Reading a nanobody interface on ribosomal protein bL9

The target is bL9, a protein of the large ribosomal subunit, from Candidatus Kaiserbacteria. The sequence used here may cover just one domain. Its site is a mostly helical surface with adjoining loops, where small hydrophobic residues lie among charged and polar ones.

Target sequence: MKIILLKDVAKVGQHGTIKEVSDGYALNFLIARGLAVQATPEKVKKHEEEQKREGEKRERESKALAVAVASLRGARIELSVRATEKGGLFKSVGPKEIADALQQQKGAALPEEAIHPLEPIKAIGDHIIKISASGAETEIMLKIVAI

Starting nanobody: EVQLVESGGGLVQPGGSLRLSCAASGFTFSDYLYSWVRQAPGKGLEWIGRINADGSTNYNPSLKSLVTISRDNSKNTLYLQMNSLRAEDTATYYCARDDKKYDPSRGGYYTLAVYWGQGTTVTVSS

The two are predicted to dock like this:
């Protein structure tokens, strides 16, 4: 029996995939527990239309993220932080703080995974940050200044 | 239905100029921001610039001297003027509607180029 998985099921597949399983397993376990539905021709057609729509949305979102990265080329952002007399930082500056600053100062929403300091940020001064997502890559300058 | 259709691409000689158009339909054109983006064969996406609803512009610094973005709200049309074209300007050019979105986790706004046209191809060759 062909079924459409509604949830991830170990050793069967991921949600949203169509699988062939024994009728007994499908009826008495997967369907009965709400983990799948029977893949009738109508349900398969509807499922394929939904998968296409979701794929198109994901592609648009990936392109939008790539444009956001590309638009940051040569950008300069600044963070004011507490520092020691020698210029060391009391609080670490990581991808989260950089992502927040990029959104506030440049209107760009980036996941933390896209943000790559070339070296750990441990002092005031200028730091080069690599930004990489959805096949786009750029570098920005982060200036850390003391409050 | 949101639609954006680019036109005006083609073959142009080095040093030449070209104006691309982007016709919009299915929404209130004057309410939105727009970006131009290009992709050279085998390369990644390159953002050219944005025009705000008030007509102000922001450009990719590396392209700022070569391009001008404008809009005509009475014709629902976005324009890209390109001058002094070079072989490296050979690309497919896309217009995109930039949507302003709120991020509740960061408490601020950002823009996304969610709706795109199909592109128009510009070839710069002698």
């Amino acid at each position: 029996m062909k079924i459409i998985l509604l949830k991830d099921v170990a050793k069967v597949g991921q949600h949203g995939t169509i699988k062939e399983v024994s009728d007994g397993y499908a009826l008495n376990f997967l369907i009965a527990r709400g983990l799948a539905v029977q893949a009738t021709p109508e349900k398969v057609k509807k499922h394929e239309e939904e998968q296409k729509r979701e794929g198109e949305k994901r592609e648009r979102e990936s392109k939008a993220l790539a444009v956001a990265v590309a638009s940051l080329r040569g950008a300069r952002i600044e963070l004011s932080v507490r520092a020691t007399e020698k210029g060391g930082l009391f609080k670490s500056v990581g991808p989260k703080e950089i992502a927040d600053a990029l959104q506030q100062q440049k209107g760009a929403a980036l996941p933390e995974e896209a943000i790559h300091p070339l070296e750990p940020i441990k002092a005031i001064g200028d730091h080069i940050i690599k930004i990489s997502a959805s096949g786009a890559e750029t570098e920005i300058m982060l200036k850390i200044v003391a409050i | 239905e949101v639609q954006l259709v680019e036109s005006g691409g083609g073959l142009v000689q080095p040093g030449g100029s070209l104006r691309l158009s982007c016709a919009a339909s299915g929404f209130t054109f004057s309410d939105y921001l727009y970006s131009w983006v290009r992709q050279a064969p085998g390369k990644g996406l390159e953002w050219i610039g944005r025009i705000n609803a008030d007509g102000s512009t922001n450009y990719n610094p590396s392209l700022k001297s070569l391009v001008t973005i404008s809009r005509d709200n009475s014709k629902n049309t976005l324009y890209l003027q390109m001058n002094s074209l070079r072989a490296e300007d050979t690309a497919t050019y896309y217009c995109a509607r930039d949507d302003k979105k709120y991020d509740p986790s960061r408490g601020g706004y950002y823009t996304l180029a969610v709706y795109w046209g199909q592109g128009t191809t510009v070839t710069v060759s002698s």

Every structure here is computed, and every verdict on binding comes from a prediction, with nothing measured. Residues are numbered sequentially along each chain, without an antibody numbering scheme.

In the starting model, the binder's framework residues V37, W47 and W116 cover target K63, V67, A70 and S71. Its third hypervariable loop, CDR3, reaches target A64 and the stretch from A99 to A109. Each mutant is made from and compared with the incumbent, the best design so far.

1. What happens when CDR3 takes R106L and L112I together? Result: predicted binding is much weaker. In the incumbent, binder R106 lies against target A99, forms a salt bridge with D100 and hydrogen-bonds to Q103, while binder L112 rests on target A64. Leucine cannot supply arginine's polar bonds, but the mutant has no reliable placement, and the effects of the two substitutions cannot be separated.

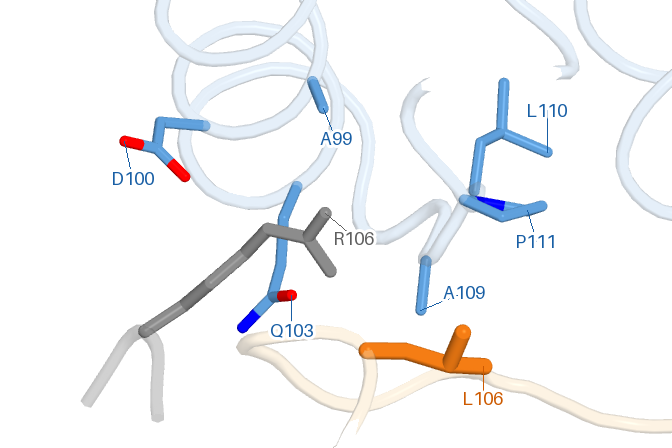
R106L overlaid on the earlier pose, with the old side chain gray, the new one orange and target residues, including A99, D100 and Q103, blue. Each close-up shows one of several predicted models, with close polar atoms joined by dashes; some don't hold up in repeat predictions, and the text doesn't count them.

2. How does Y110S in CDR3 fare? Result: it is predicted to weaken binding greatly. The binder's tyrosine sits against A109 in a target loop. Serine keeps a hydroxyl but gives up the ring, so lost packing is a plausible cause, though the new complex is too uncertain to show it.

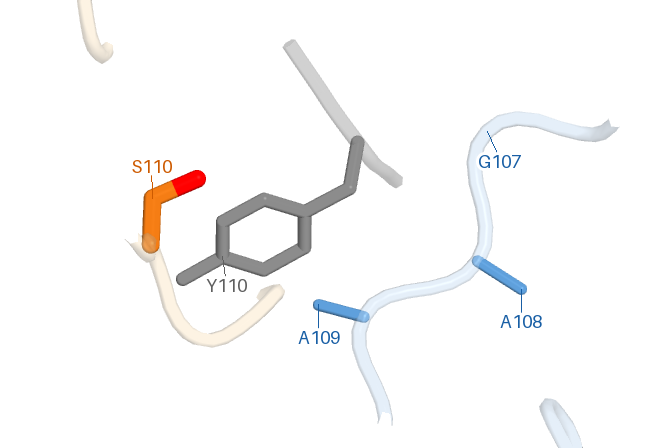
Y110S overlaid on the earlier pose, beside target G107, A108 and A109.

3. What about an amide there, Y110N? Result: predicted binding is far weaker. Asparagine is larger than serine, yet offers little nonpolar surface to replace the ring against target A109. No trustworthy binding geometry emerges.

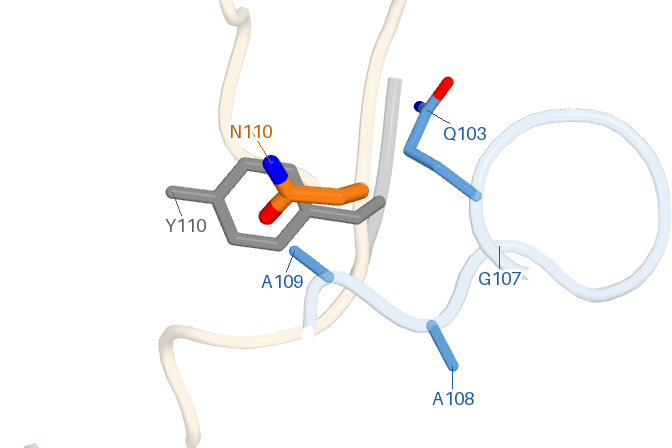
Y110N with target Q103, G107, A108 and A109.

4. And a long, charged side chain, Y110K? Result: this too is predicted to weaken binding sharply, and its contacts cannot be assigned. With three different replacements faring badly, the likely lesson is that the surface around target A109 suits a broad, flat ring.

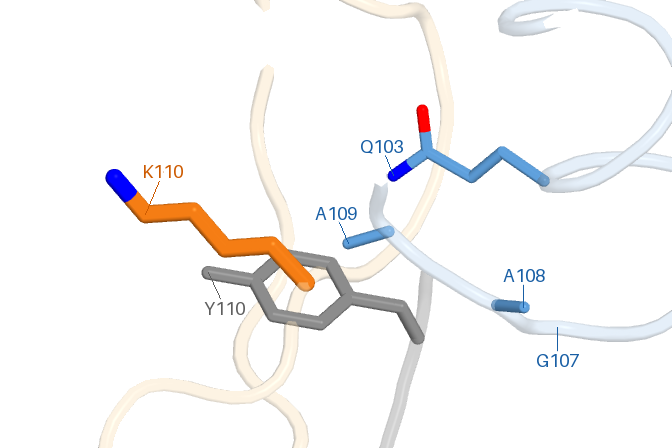
Y110K near target Q103, G107, A108 and A109.

5. What does T111Y do at the next CDR3 position? Result: it is predicted to strengthen binding. Binder T111 makes a backbone-to-backbone hydrogen bond with target G107. Tyrosine keeps that bond and also settles against the glycine. Having no side chain, glycine leaves its backbone open to a ring, which may explain the gain. This mutant becomes the incumbent.

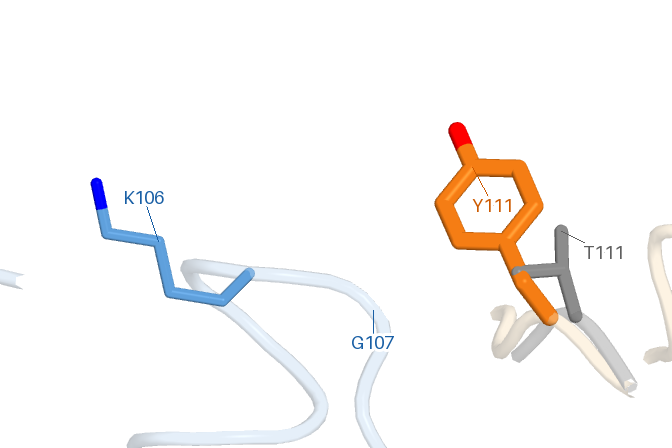
T111Y beside target K106 and G107.

6. What is the effect of R106T in CDR3? Result: predicted binding is much weaker, and the nanobody cannot be placed with confidence. This substitution isolates position 106. Threonine is short and neutral, so it probably lacks both the reach to lie along target A99 and Q103 and the charge to pair with D100.

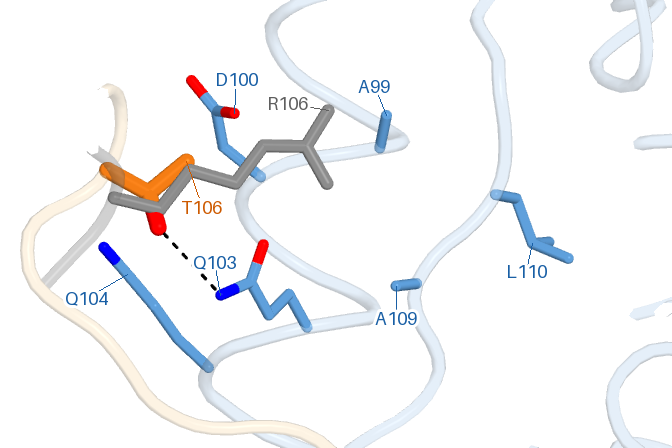
R106T among target residues including A99, D100 and Q103.

7. How do R106L and Y111H behave together in CDR3? Result: the pair is predicted to weaken binding greatly. It removes the partner of target D100 and puts a smaller, more polar ring where tyrosine meets target G107. Either could matter, and there is no dependable model of the new contacts.

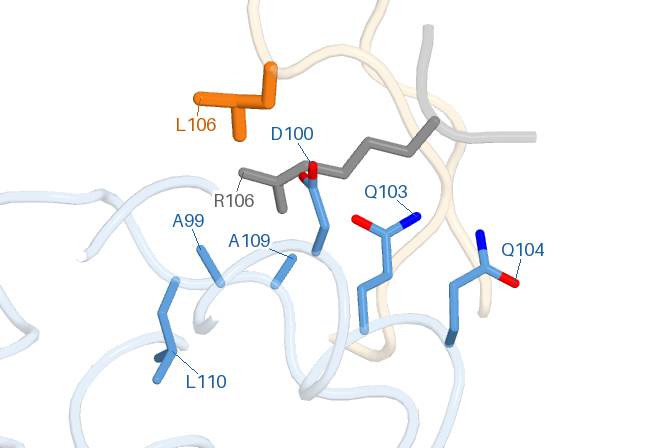
R106L overlaid on the earlier pose, near target A99, D100, Q103 and Q104.

8. What does a proline in CDR3, D103P, bring? Result: predicted binding is about the same. Binder D103 rests against target Q103, whereas the proline only grazes target P111 and E113, with the nanobody in a different orientation. Proline restricts the backbone and may reshape the loop. The incumbent stays.

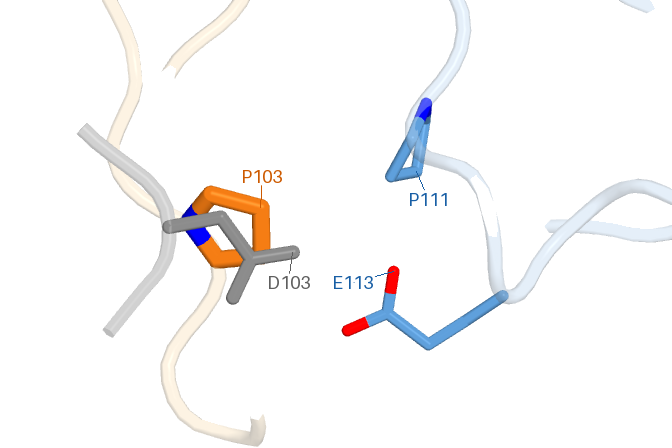
D103P near target P111 and E113, with the old binder overlaid on the new pose.

9. What about serine there, D103S? Result: it is predicted to weaken binding. Serine gives up the contact with target Q103 and finds no lasting partner. The nanobody shifts, bringing its Y115 against target R60, but binder W47 leaves target A70, binder R106 stops packing against target Q103, and binder Y111 loses its backbone bond to target G107. Those losses seem to outweigh the gain.

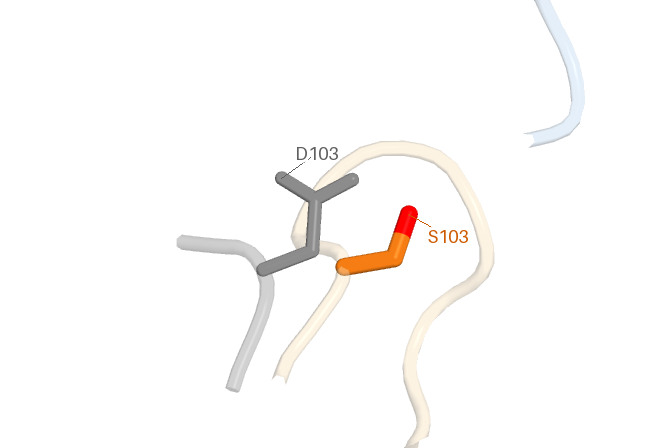
D103S with the old binder overlaid on the new pose and no target residue near enough to draw.

10. How does A113T in CDR3 compare? Result: predicted binding is weaker. The alanine just brushes target A64 and V67, and threonine makes fuller contact with V67. Binder D103 gains a hydrogen bond to target Q103, but binder L112 loses target A64. The branched side chain may be displacing its neighbour.

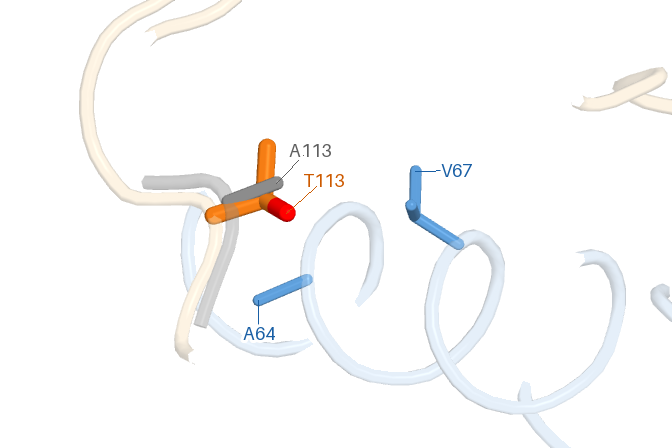
A113T beside target A64 and V67.

11. What happens when N58D in CDR2 accompanies D103S in CDR3? Result: predicted binding is stronger, and both pass into the new incumbent. Binder position 58 has no persistent target contact before or after, and S103 only skims target Q103. Since D103S alone is predicted to weaken binding, N58D appears to make the difference in this pairing. The contacts do not explain how.

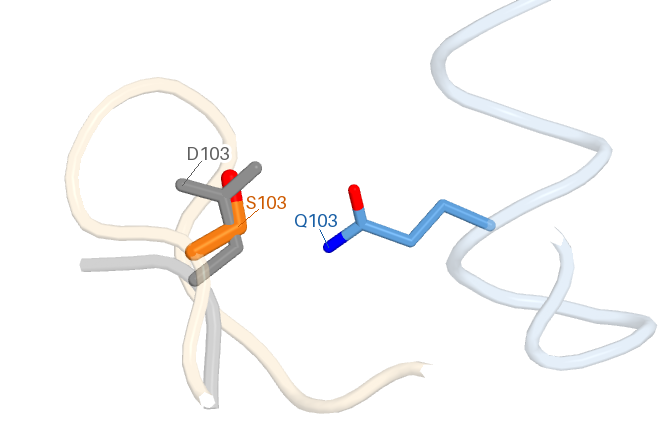
D103S beside target Q103.

12. What does Y111Q do in CDR3? Result: it is predicted to weaken binding severely, leaving the binding geometry unresolved. Glutamine could in principle keep the backbone bond to target G107, as threonine and tyrosine do. Its flexible, polar side chain is probably a poor stand-in for the ring on that glycine.

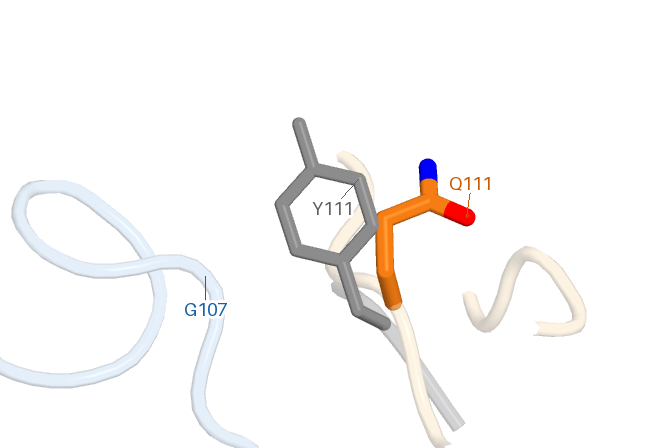
Y111Q overlaid on the earlier pose, next to target G107.

13. What follows from a negative charge in CDR3, V114D? Result: predicted binding is much stronger. Both valine and aspartate lie against target R60, and binder framework residue L45 now meets target V67. An acid beside arginine suggests electrostatic attraction, although the model shows no salt bridge between them. This mutant takes over as the incumbent.

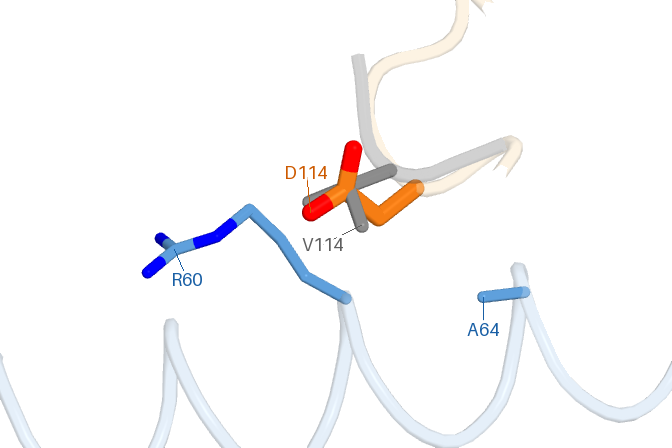
V114D with target R60 and A64.

14. How does G107S in the binder's CDR3 fare? Result: it is predicted to weaken binding greatly. In the incumbent, the backbone of this glycine hydrogen-bonds to target Q103. The serine mutant yields no credible arrangement of the complex, so its contacts offer no explanation.

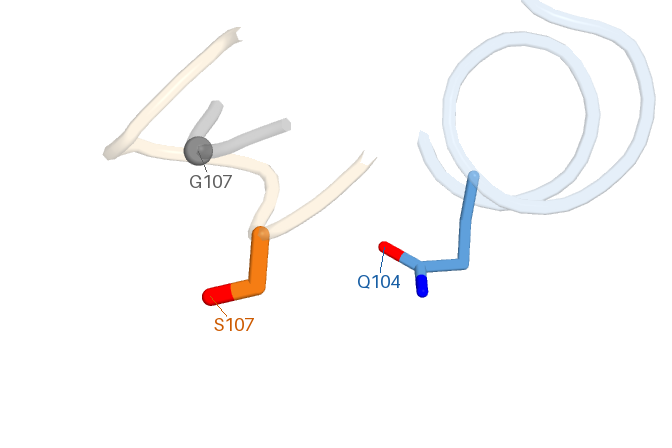
Binder G107S near target Q104.

15. What does reversing a CDR3 charge, D114K, do? Result: predicted binding is far weaker. Aspartate sits against target R60, while lysine hardly meets it. Repulsion between positive charges would fit the whole predicted order at this position: aspartate first, neutral valine next and lysine behind aspartate by a wide margin too.

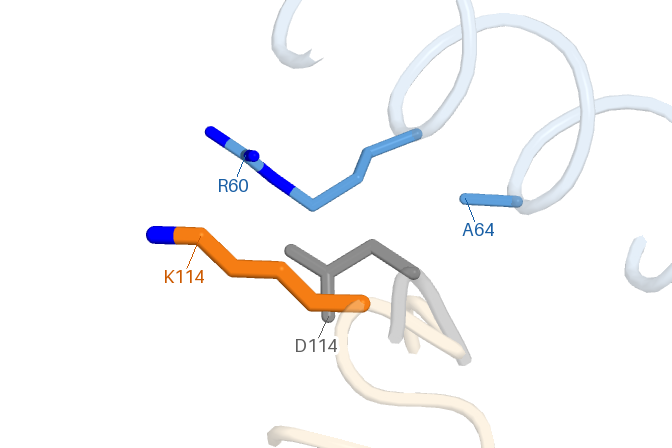
D114K with target R60 and A64.

16. How does Y111Q behave with binder D114 in place? Result: once more, it is predicted to weaken binding sharply. The ring that covers target G107 is gone, and the nanobody's position is uncertain. The gain near target R60 apparently cannot make up for this change at the loop.

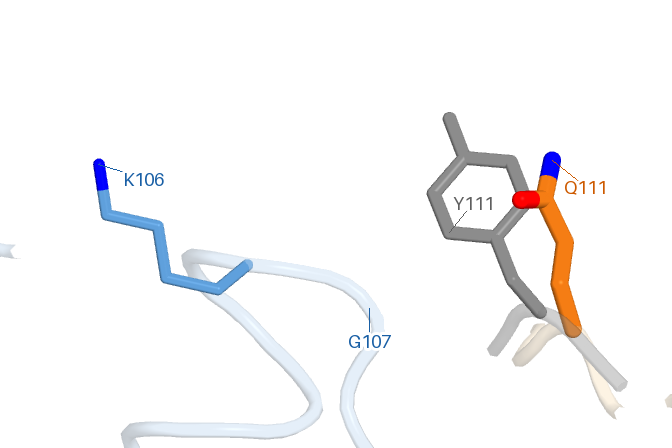
Y111Q overlaid on the earlier pose, beside target K106 and G107.

17. What about a large side chain in the binder's CDR3, G107R? Result: predicted binding is essentially unchanged, and the incumbent stays. The backbone bond to target Q103 disappears, and arginine makes no consistent contact in its place. Neither that bond nor glycine's small size therefore seems essential.

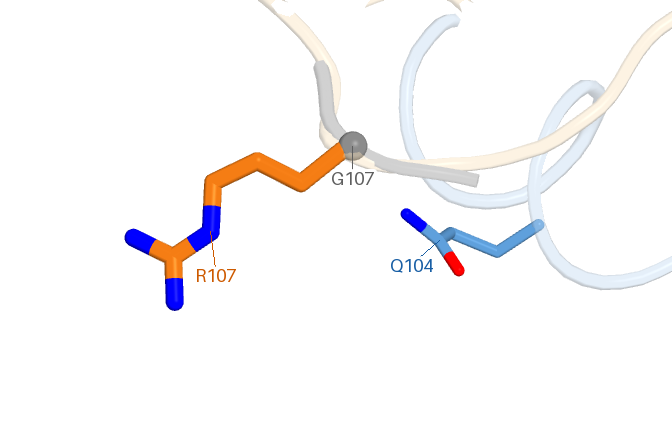
Binder G107R near target Q104.

18. And an acid at the same binder position, G107D? Result: predicted binding stays about level, so the incumbent is kept. Aspartate does not hold on to the target, but binder R106 and the backbone of binder G108 gain hydrogen bonds to target Q103, perhaps offsetting the one lost. Why both charges are tolerated here while serine is not remains unexplained.

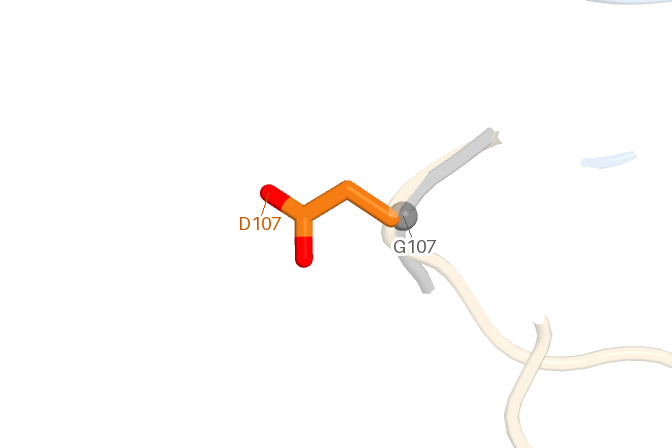
Binder G107D, with no target residue close enough to show.

The best design overall is mutant 13, which carries N58D, D103S, T111Y and V114D. Its predicted binding is much stronger than that of the start, and its interface is modelled with confidence.

Final nanobody: EVQLVESGGGLVQPGGSLRLSCAASGFTFSDYLYSWVRQAPGKGLEWIGRINADGSTDYNPSLKSLVTISRDNSKNTLYLQMNSLRAEDTATYYCARDDKKYSPSRGGYYYLADYWGQGTTVTVSS

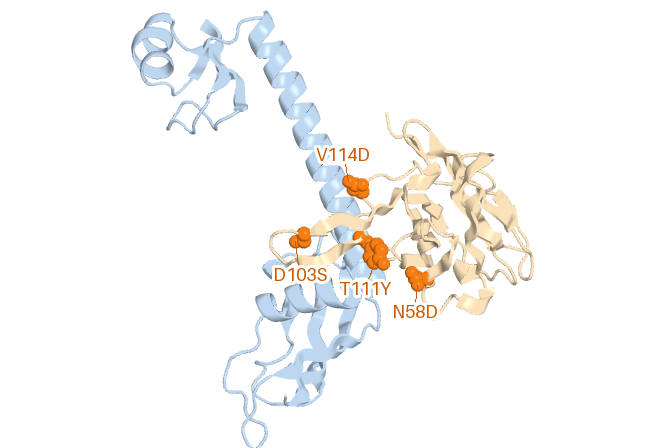
The final complex, with the target pale blue, the binder pale orange and the side chains that differ from the start as orange spheres.

So what does this target want from a binder? The predictions favor a CDR3 that answers the charges on its helices, with arginine at binder position 106 for target D100 and aspartate at 114 for target R60. They also favor tyrosines at binder positions 110 and 111, covering the target loop at G107 and A109, with a backbone hydrogen bond from 111. Near target A64 and V67, they favor a small alanine at binder position 113 beside L112.

The framework completes the modelled interface. Binder V37, L45, W47 and W116 cover the helical patch around target V67, and binder E46 forms a salt bridge with target R73, though no mutant tests these positions. Binder D58 and S103 are best kept together, since only the pair has a predicted benefit.

The predictions disfavor shortening and neutralizing binder R106, trading either tyrosine for the polar or charged side chains tried, and placing threonine at 113 or a positive charge at 114. At binder position 107 they accept glycine, arginine or aspartate, and advise against serine.